# Nanobody substitutions against a DUF5615 protein

The target was a DUF5615 domain-containing protein from Bacteroidota, possibly a single domain of it.

Target sequence: MKILLDENLPVKLKFNLTEFDTYTVRDMSWNSYKNGALLKAAVENEFICFITSDKNIQFQHKLSELNLSFIILNIKLLKWEYIEPLVEKLKETIKTAEIGKIYSIHN

Starting nanobody (VHH): QVQLQESGGGLVQAGGSLRLSCAASGSISRINNMGWYRQAPGKEREFVATIYRDGDTGYADSVKGRFTISRDNAKNTVYLQMNSLKPEDTAVYYCAVIASNPSNPGLVREYWGQGTQVTVSS

In silico complex, binder last:
Amino acid sequence: MKILLDENLPVKLKFNLTEFDTYTVRDMSWNSYKNGALLKAAVENEFICFITSDKNIQFQHKLSELNLSFIILNIKLLKWEYIEPLVEKLKETIKTAEIGKIYSIHN
Amino acid sequence: QVQLQESGGGLVQAGGSLRLSCAASGSISRINNMGWYRQAPGKEREFVATIYRDGDTGYADSVKGRFTISRDNAKNTVYLQMNSLKPEDTAVYYCAVIASNPSNPGLVREYWGQGTQVTVSS
């Protein structure tokens, strides 16, 4: 399963998702891509899931038309300490996530 | 498809130095970043260092100031200079490369080497 982590997430999250084929936006050299271009590039690169902390992604039109699932980490701070407790739930959500659907993960 | 060959491992006394090399060959269109990971017996694989195409680097906290990553883009080769080695550095060291293939140059994958043993005796 090819998984894309949004740029602002700690890189340590990648190293805790080793059972998946996990890449960061920076691994792909997509740091300068705007959201529309980023999501199009992800589909073209055979990503199936995009993980972000940006809640605003859920308000973008036509996400259901993309061949991606979306997972929002609902955290107060972009620090490993706030993400680590969510890792097991995140792994389970990745495995069951449906294409074109948006999932939110809370503490 | 893509082959990664690590070299430079071996046995060294604490305080010593080793230099690891990893050459990438095969069907490679473009290399985005190259890096090193390690795995000690009974432990999970852990990140050591990475170097991006623009030359920027990242290090695990446990190796900062002791290890230096560099790359030779003409040879598709990444190096890890390991100084002030400690017994805790004993592990199999794996090279990893994020690259695209000429048959689908827009498609990027992470490739792994077979590993090279580093053993640091006290």

Both chains were numbered sequentially, without an antibody numbering scheme. The target's site included helical residues Phe15, Arg26, Asp27 and Asn45, strand residues Lys2 and Tyr23, and loop residue Glu46. All structures and outcomes were computed from predicted interfaces, and none was measured.

Each step substituted binder residues in the current lead, initially the starting design. Substitutions were dropped unless noted as carried forward.

## Step 1

With glutamate in place of Asn32 and tyrosine in place of Gly106, the binder was predicted to grip far more loosely than the current lead. Asn32 in CDR1 had hydrogen-bonded to the backbone of target Asp27, and the backbone of Gly106 in CDR3 to target Asn45. No reliable pose emerged. Added charge near Asp27 or bulk at 106 may have interfered.

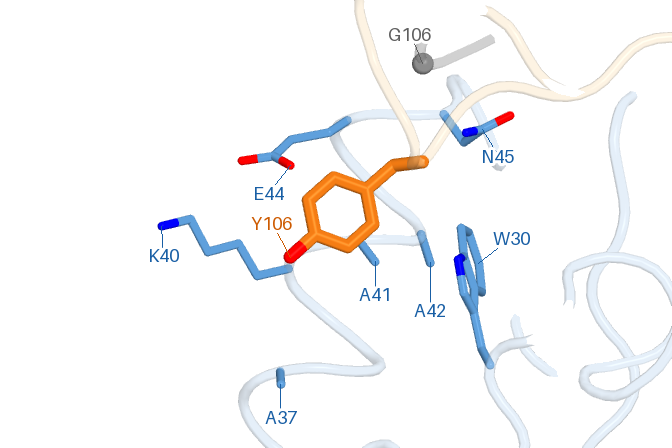
Tyrosine in place of Gly106, overlaid on the earlier pose near target Glu44 and Asn45, with old side chains gray, new ones orange and target residues blue. Here and below, any dashes link polar atoms that lie close in one sampled model; the text follows the consensus of the predictions, so the two can differ.

## Step 2

For glutamine in place of Tyr52 and serine in place of Arg53, both in CDR2, predicted binding was sharply down. Tyr52 had lain against target Arg26, while Arg53 had no steady partner. The variant could not be placed confidently, perhaps because an aromatic face suits arginine's flat, charged end.

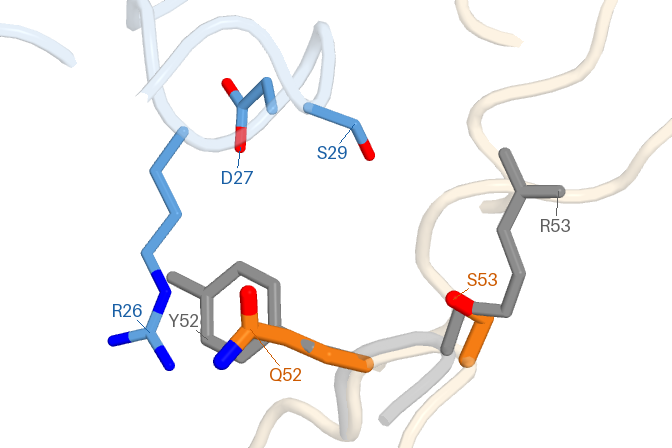
Glutamine at 52 and serine at 53, overlaid on the earlier pose near target Arg26 and Asp27.

## Step 3

Aspartate in place of Ile98 and histidine in place of Leu107 made modelled binding much worse. These CDR3 residues had rested on the target, Ile98 on Tyr23 and Asp27, Leu107 on Asn45 and Glu46. The new pose was uncertain. Aspartate plausibly gave up nonpolar contact while approaching a like charge.

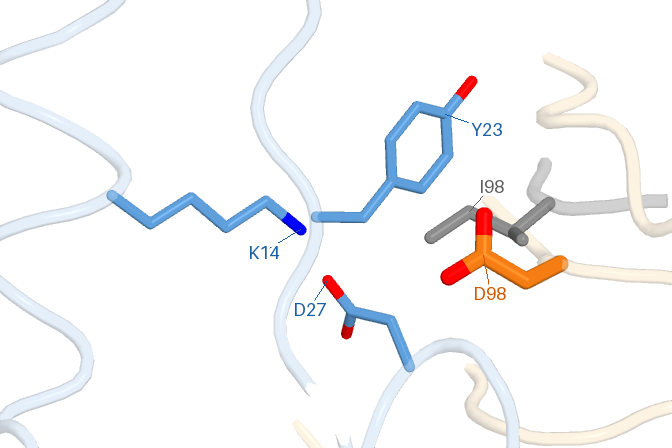
Aspartate in place of Ile98, with target Tyr23 and Asp27.

## Step 4

The variant with tryptophan in place of Asp56 and histidine in place of Leu107 was a worse predicted binder than the current lead. Tryptophan could not reproduce the salt bridge from CDR2's Asp56 to target Arg26, and Leu107's packing was also disturbed. Without a dependable pose, the cause stayed open.

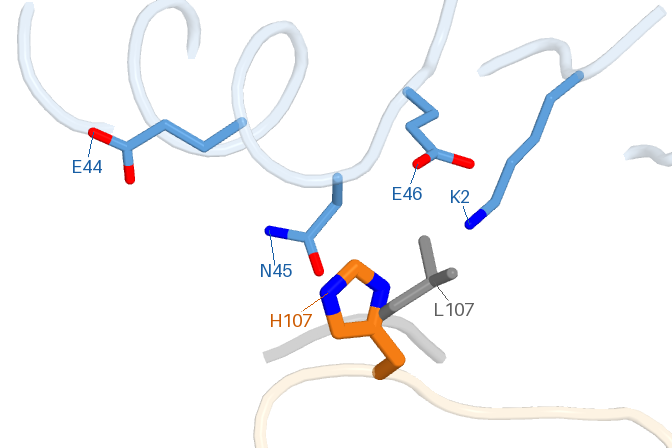
Histidine in place of Leu107, with target Asn45 and Glu46.

## Step 5

Given phenylalanine in place of Tyr52 and serine in place of Val108, the binder was expected to hold more loosely. No convincing pose formed. Phenylalanine kept the ring that had met target Arg26 but lacked the hydroxyl. Val108 in CDR3 had touched target Met28, a nonpolar contact that serine seemed ill suited to keep.

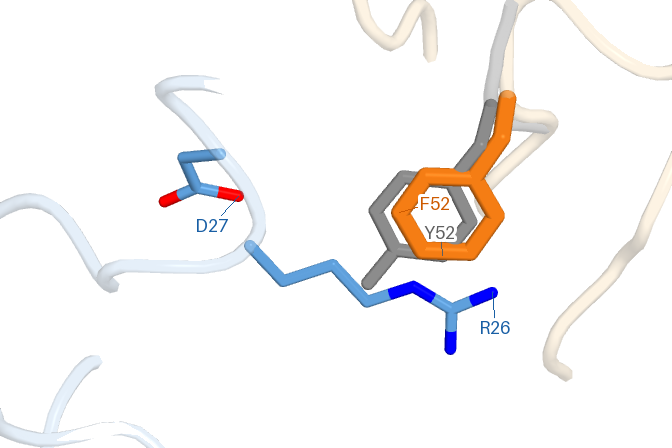
Phenylalanine in place of Tyr52, overlaid on the earlier pose near target Arg26 and Asp27.

## Step 6

The call for threonine in place of Asn32 and aspartate in place of Tyr52 was a steep fall in predicted binding. The residues that had met target Asp27's backbone and Arg26 were both gone, and the placement was unreliable. A charge complementary to Arg26 apparently could not make up for those losses.

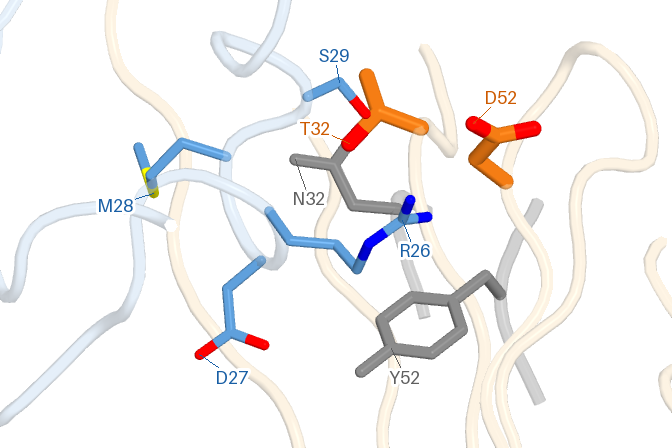
Threonine at 32 and aspartate at 52, with target Arg26, Asp27 and Ser29.

## Step 7

Lysine in place of Arg53 and valine in place of Leu107 worsened computed binding. No trustworthy pose resulted. Arg53 had lacked a steady contact, so suspicion fell on valine's shorter reach toward target Asn45 and Glu46, though this was not isolated.

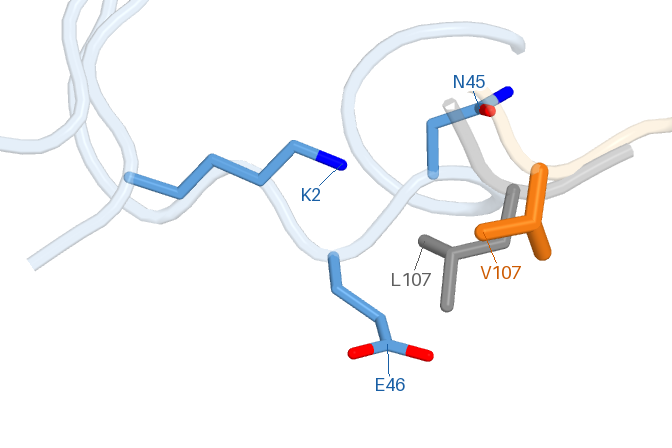
Valine in place of Leu107, with target Asn45 and Glu46.

## Step 8

With leucine in place of Asp56 and serine in place of Val108, the variant was a far poorer predicted binder. It lacked both the charge that had paired with target Arg26 and the nonpolar group against target Met28. Either could have mattered, as its position remained unresolved.

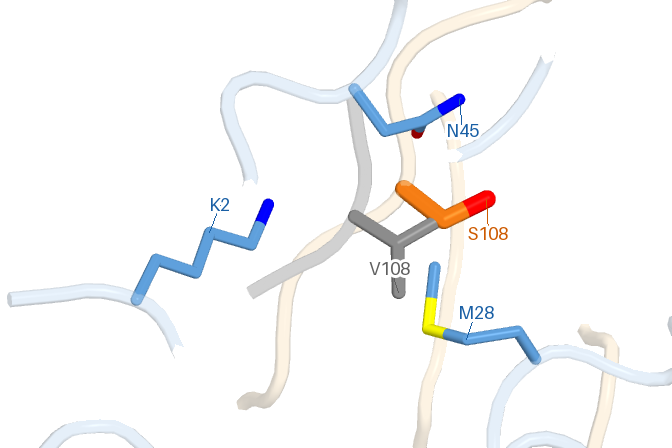
Serine in place of Val108, with target Lys2, Met28 and Asn45.

## Step 9

Once tyrosine stood in place of Leu107 and isoleucine in place of Val108, the predicted grip tightened. Tyr107 still lay against target Asn45 and Glu46 and added a hydrogen bond to Glu46. Ile108 kept valine's backbone hydrogen bonds to target Lys2 and Asn45 and its contact with Met28. The added bond or the larger nonpolar side chain may have helped. Both substitutions were carried forward.

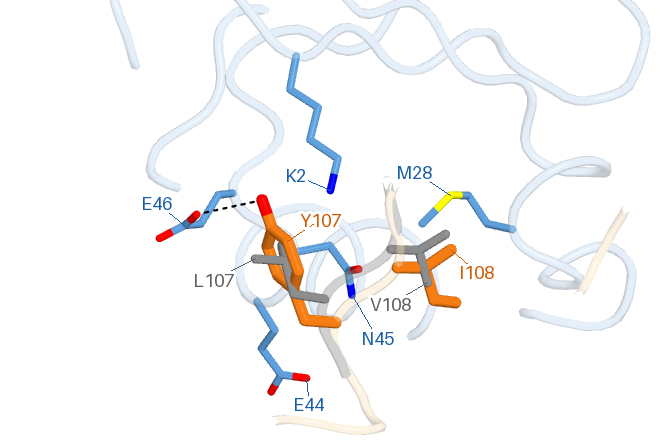
Tyrosine at 107 and isoleucine at 108, with target Met28, Asn45 and Glu46.

## Step 10

For glutamate in place of Asp54 and phenylalanine in place of Tyr107, predicted binding was far down. In the current lead, CDR2's Asp54 formed a salt bridge with target Arg26; the longer glutamate found no steady partner. Phenylalanine kept the packing but lost the hydrogen bond to target Glu46. Binder Asp61 also lost its salt bridge to target Lys12, while binder Glu110 gained one to target Lys14. The losses apparently outweighed that gain.

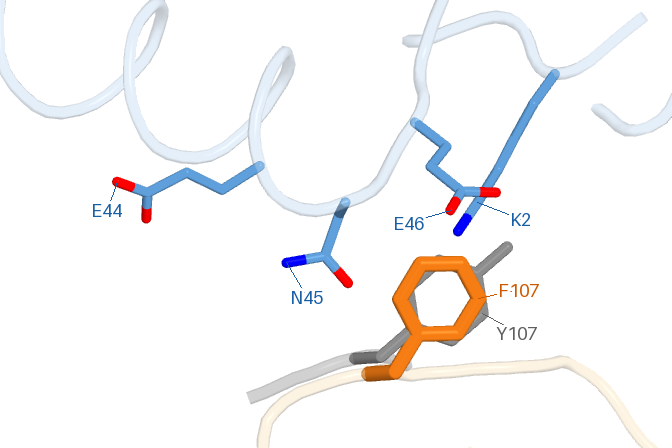
Phenylalanine in place of Tyr107, with target Asn45 and Glu46.

## Step 11

Isoleucine in place of Gly58 and leucine in place of Tyr107 improved modelled binding. Ile58 in CDR2 reached target Val11, where glycine had made no steady contact. Leucine kept the packing on target Asn45 and Glu46 without the hydrogen bond. Binder Arg109 now paired with Glu46, though close to the like charge of target Lys2. The new contacts may have more than repaid the lost bond. Both substitutions were carried forward.

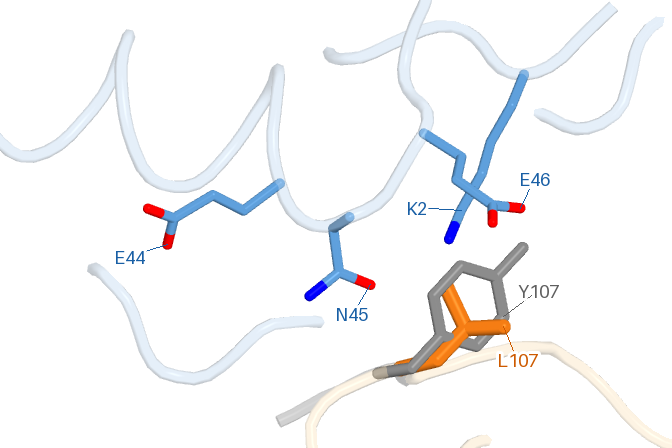
Leucine in place of Tyr107, with target Lys2, Asn45 and Glu46.

## Step 12

The variant with threonine in place of Tyr52 and isoleucine in place of Leu107 was predicted to bind much worse than the current lead. It had no reliable pose. Threonine offered target Arg26 no ring, and isoleucine's earlier branching may have fitted target Asn45 and Glu46 poorly.

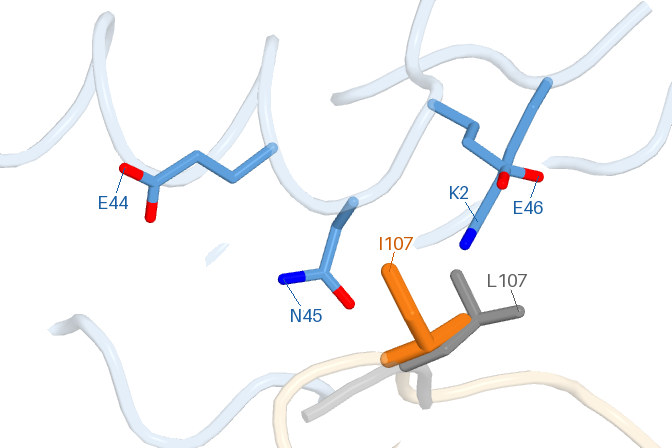
Isoleucine in place of Leu107, with target Asn45 and Glu46.

## Step 13

With histidine in place of Asp54 and aspartate in place of Leu107, the expected grip was far looser. The complex could not be modelled confidently. One substitution removed a salt-bridge partner of target Arg26, and the other put a probably repulsive charge where leucine had touched target Glu46.

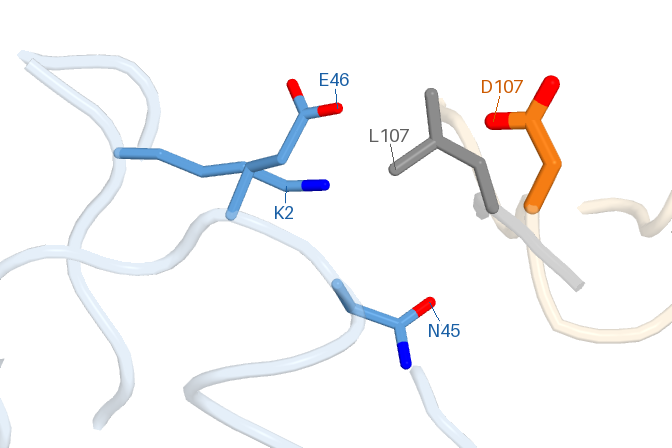
Aspartate in place of Leu107, with target Lys2, Asn45 and Glu46.

## Step 14

The call for tyrosine in place of Ile98 and glutamine in place of Leu107 was a large drop in computed binding. No dependable placement emerged. Tyrosine may have crowded isoleucine's spot against target Tyr23 and Asp27, while glutamine offered target Asn45 and Glu46 less nonpolar surface.

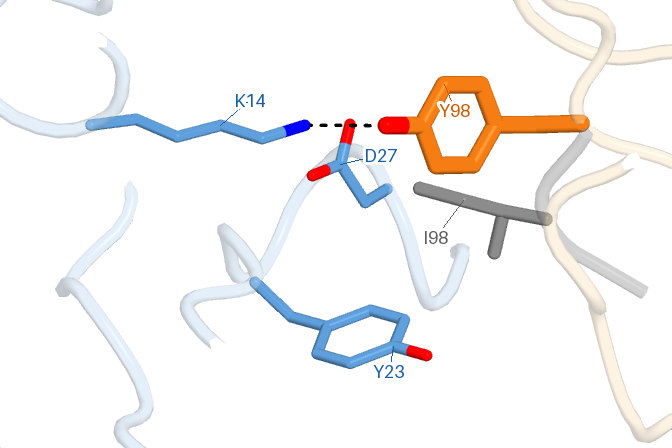
Tyrosine in place of Ile98, with target Tyr23 and Asp27.

## Step 15

Valine in place of Tyr52 and asparagine in place of Asp56 made predicted binding far worse. Both original residues had leaned on target Arg26, Asp56 also forming a salt bridge. The pose became uncertain, plausibly because ring and charge were removed together.

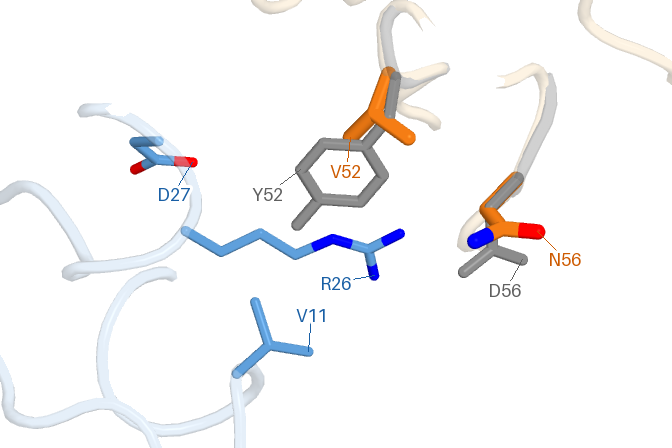
Valine at 52 and asparagine at 56, overlaid on the earlier pose near target Arg26 and Asp27.

## Step 16

With threonine in place of Ile58 and valine in place of Ile98, the variant was a weaker predicted binder than the current lead. Thr58 lost steady contact with target Val11, and Val98 left target Tyr23 and only grazed Asp27. Binder Arg109 no longer met target Glu46 or Lys2. Both smaller side chains seemed to fall short of the surface.

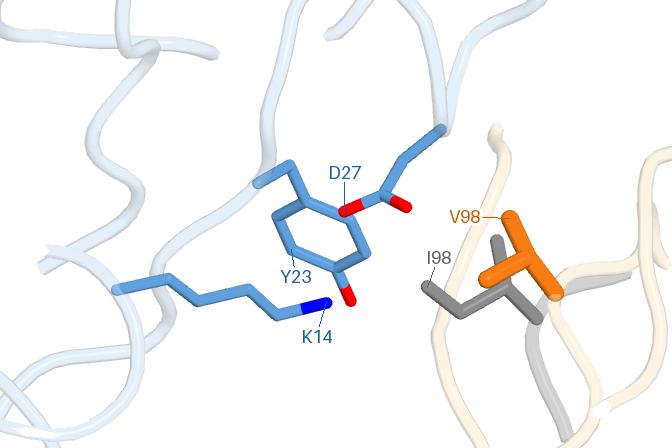
Valine in place of Ile98, with target Tyr23 and Asp27.

## Step 17

Given threonine in place of Leu107 and lysine in place of Arg109, the binder was predicted to hold far more loosely. Thr107 only brushed target Asn45. Lys109 scarcely reached target Tyr23, having lost arginine's salt bridge to Glu46 and its closeness to Lys2. Neither position now engaged Glu46, which may explain the decline.

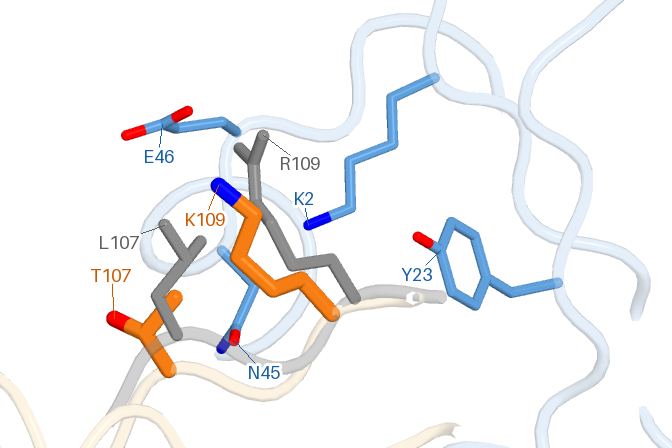
Threonine at 107 and lysine at 109, with target Tyr23, Asn45 and Glu46.

## Step 18

For tyrosine in place of Asn33 and arginine in place of Ile98, predicted binding fell steeply. Asn33 in CDR1 had hydrogen-bonded to target Asp27, which Ile98 also touched. No credible pose formed. Although arginine could in principle pair with Asp27, the larger side chains may not have fitted.

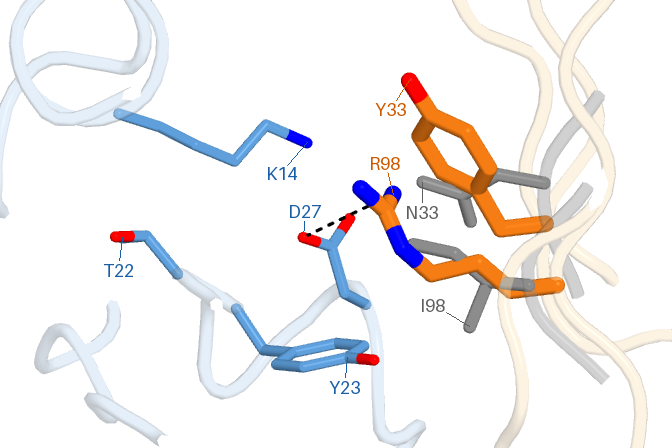
Tyrosine at 33 and arginine at 98, with target Tyr23 and Asp27.

## Step 19

Tyrosine in place of Leu107 and arginine in place of Glu110 made modelled binding far better. Tyr107 kept the packing and restored the hydrogen bond to target Glu46. In CDR3, Glu110 had sat near the like charge of target Asp21. Arg110 formed a salt bridge there and hydrogen-bonded to target Thr22's backbone, keeping the packing and backbone bond to Tyr23, although it lay near positive Lys14.

Binder Asn32 gained a hydrogen bond to target Ser29, binder Arg45 a backbone bond to target Thr18, and binder Ile58 contact with target Phe15. Arg109 left Glu46 and Lys2. The charge reversal was a plausible contributor, but was not tested alone. Both substitutions were carried forward.

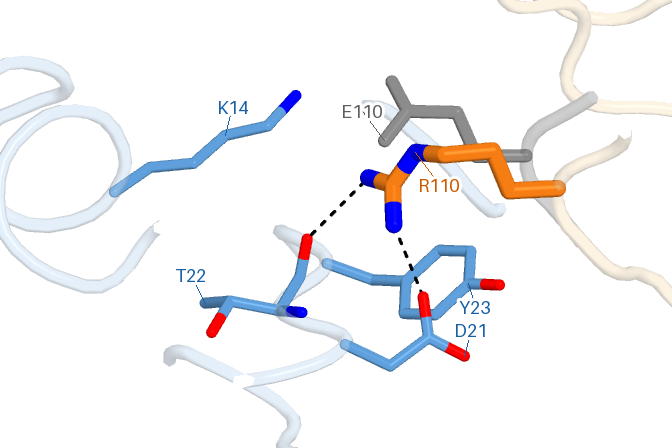
Arginine in place of Glu110, with target Lys14, Asp21, Thr22 and Tyr23.

## The final design

The best design came from step 19 and differed from the start by Ile58, Tyr107, Ile108 and Arg110. Its interface was confidently modelled, and its predicted binding was far better than the starting nanobody's.

Final sequence: QVQLQESGGGLVQAGGSLRLSCAASGSISRINNMGWYRQAPGKEREFVATIYRDGDTIYADSVKGRFTISRDNAKNTVYLQMNSLKPEDTAVYYCAVIASNPSNPGYIRRYWGQGTQVTVSS

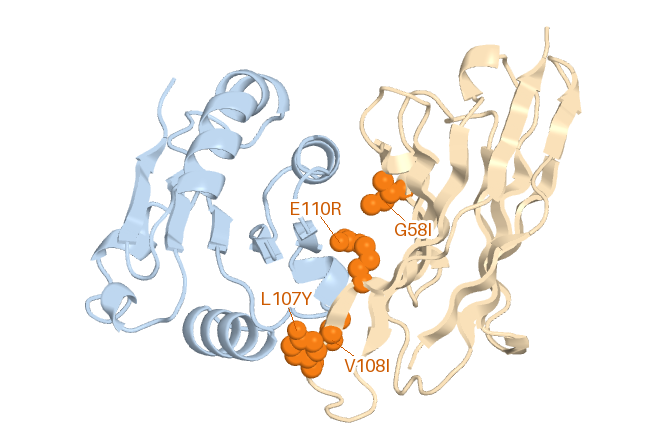
The final complex, target pale blue and binder pale orange, with side chains that differ from the start as orange spheres.

## What this target wants

Because substitutions came in pairs, individual preferences remained inferences. Around target Arg26, the predictions favored binder Tyr52 with aspartates at 54 and 56. Near target Asp27, they favored keeping binder Asn32 and Asn33 for hydrogen bonds and Ile98 for packing that extended to Tyr23. Target Val11 and Phe15 suited a nonpolar side chain such as binder Ile58, alongside framework Phe47 on Phe15. Framework Asp61 complemented target Lys12.

In CDR3, the predictions favored backbone hydrogen bonds from Gly106 and position 108, with isoleucine at 108 against target Met28. Position 107 suited leucine or tyrosine against target Asn45 and Glu46, tyrosine adding a hydrogen bond. Arginine at 110 matched target Asp21.

The predictions argued against replacing Tyr52 or the CDR2 aspartates, shrinking or enlarging Ile98, placing serine at 108, or using short, beta-branched or acidic side chains at 107.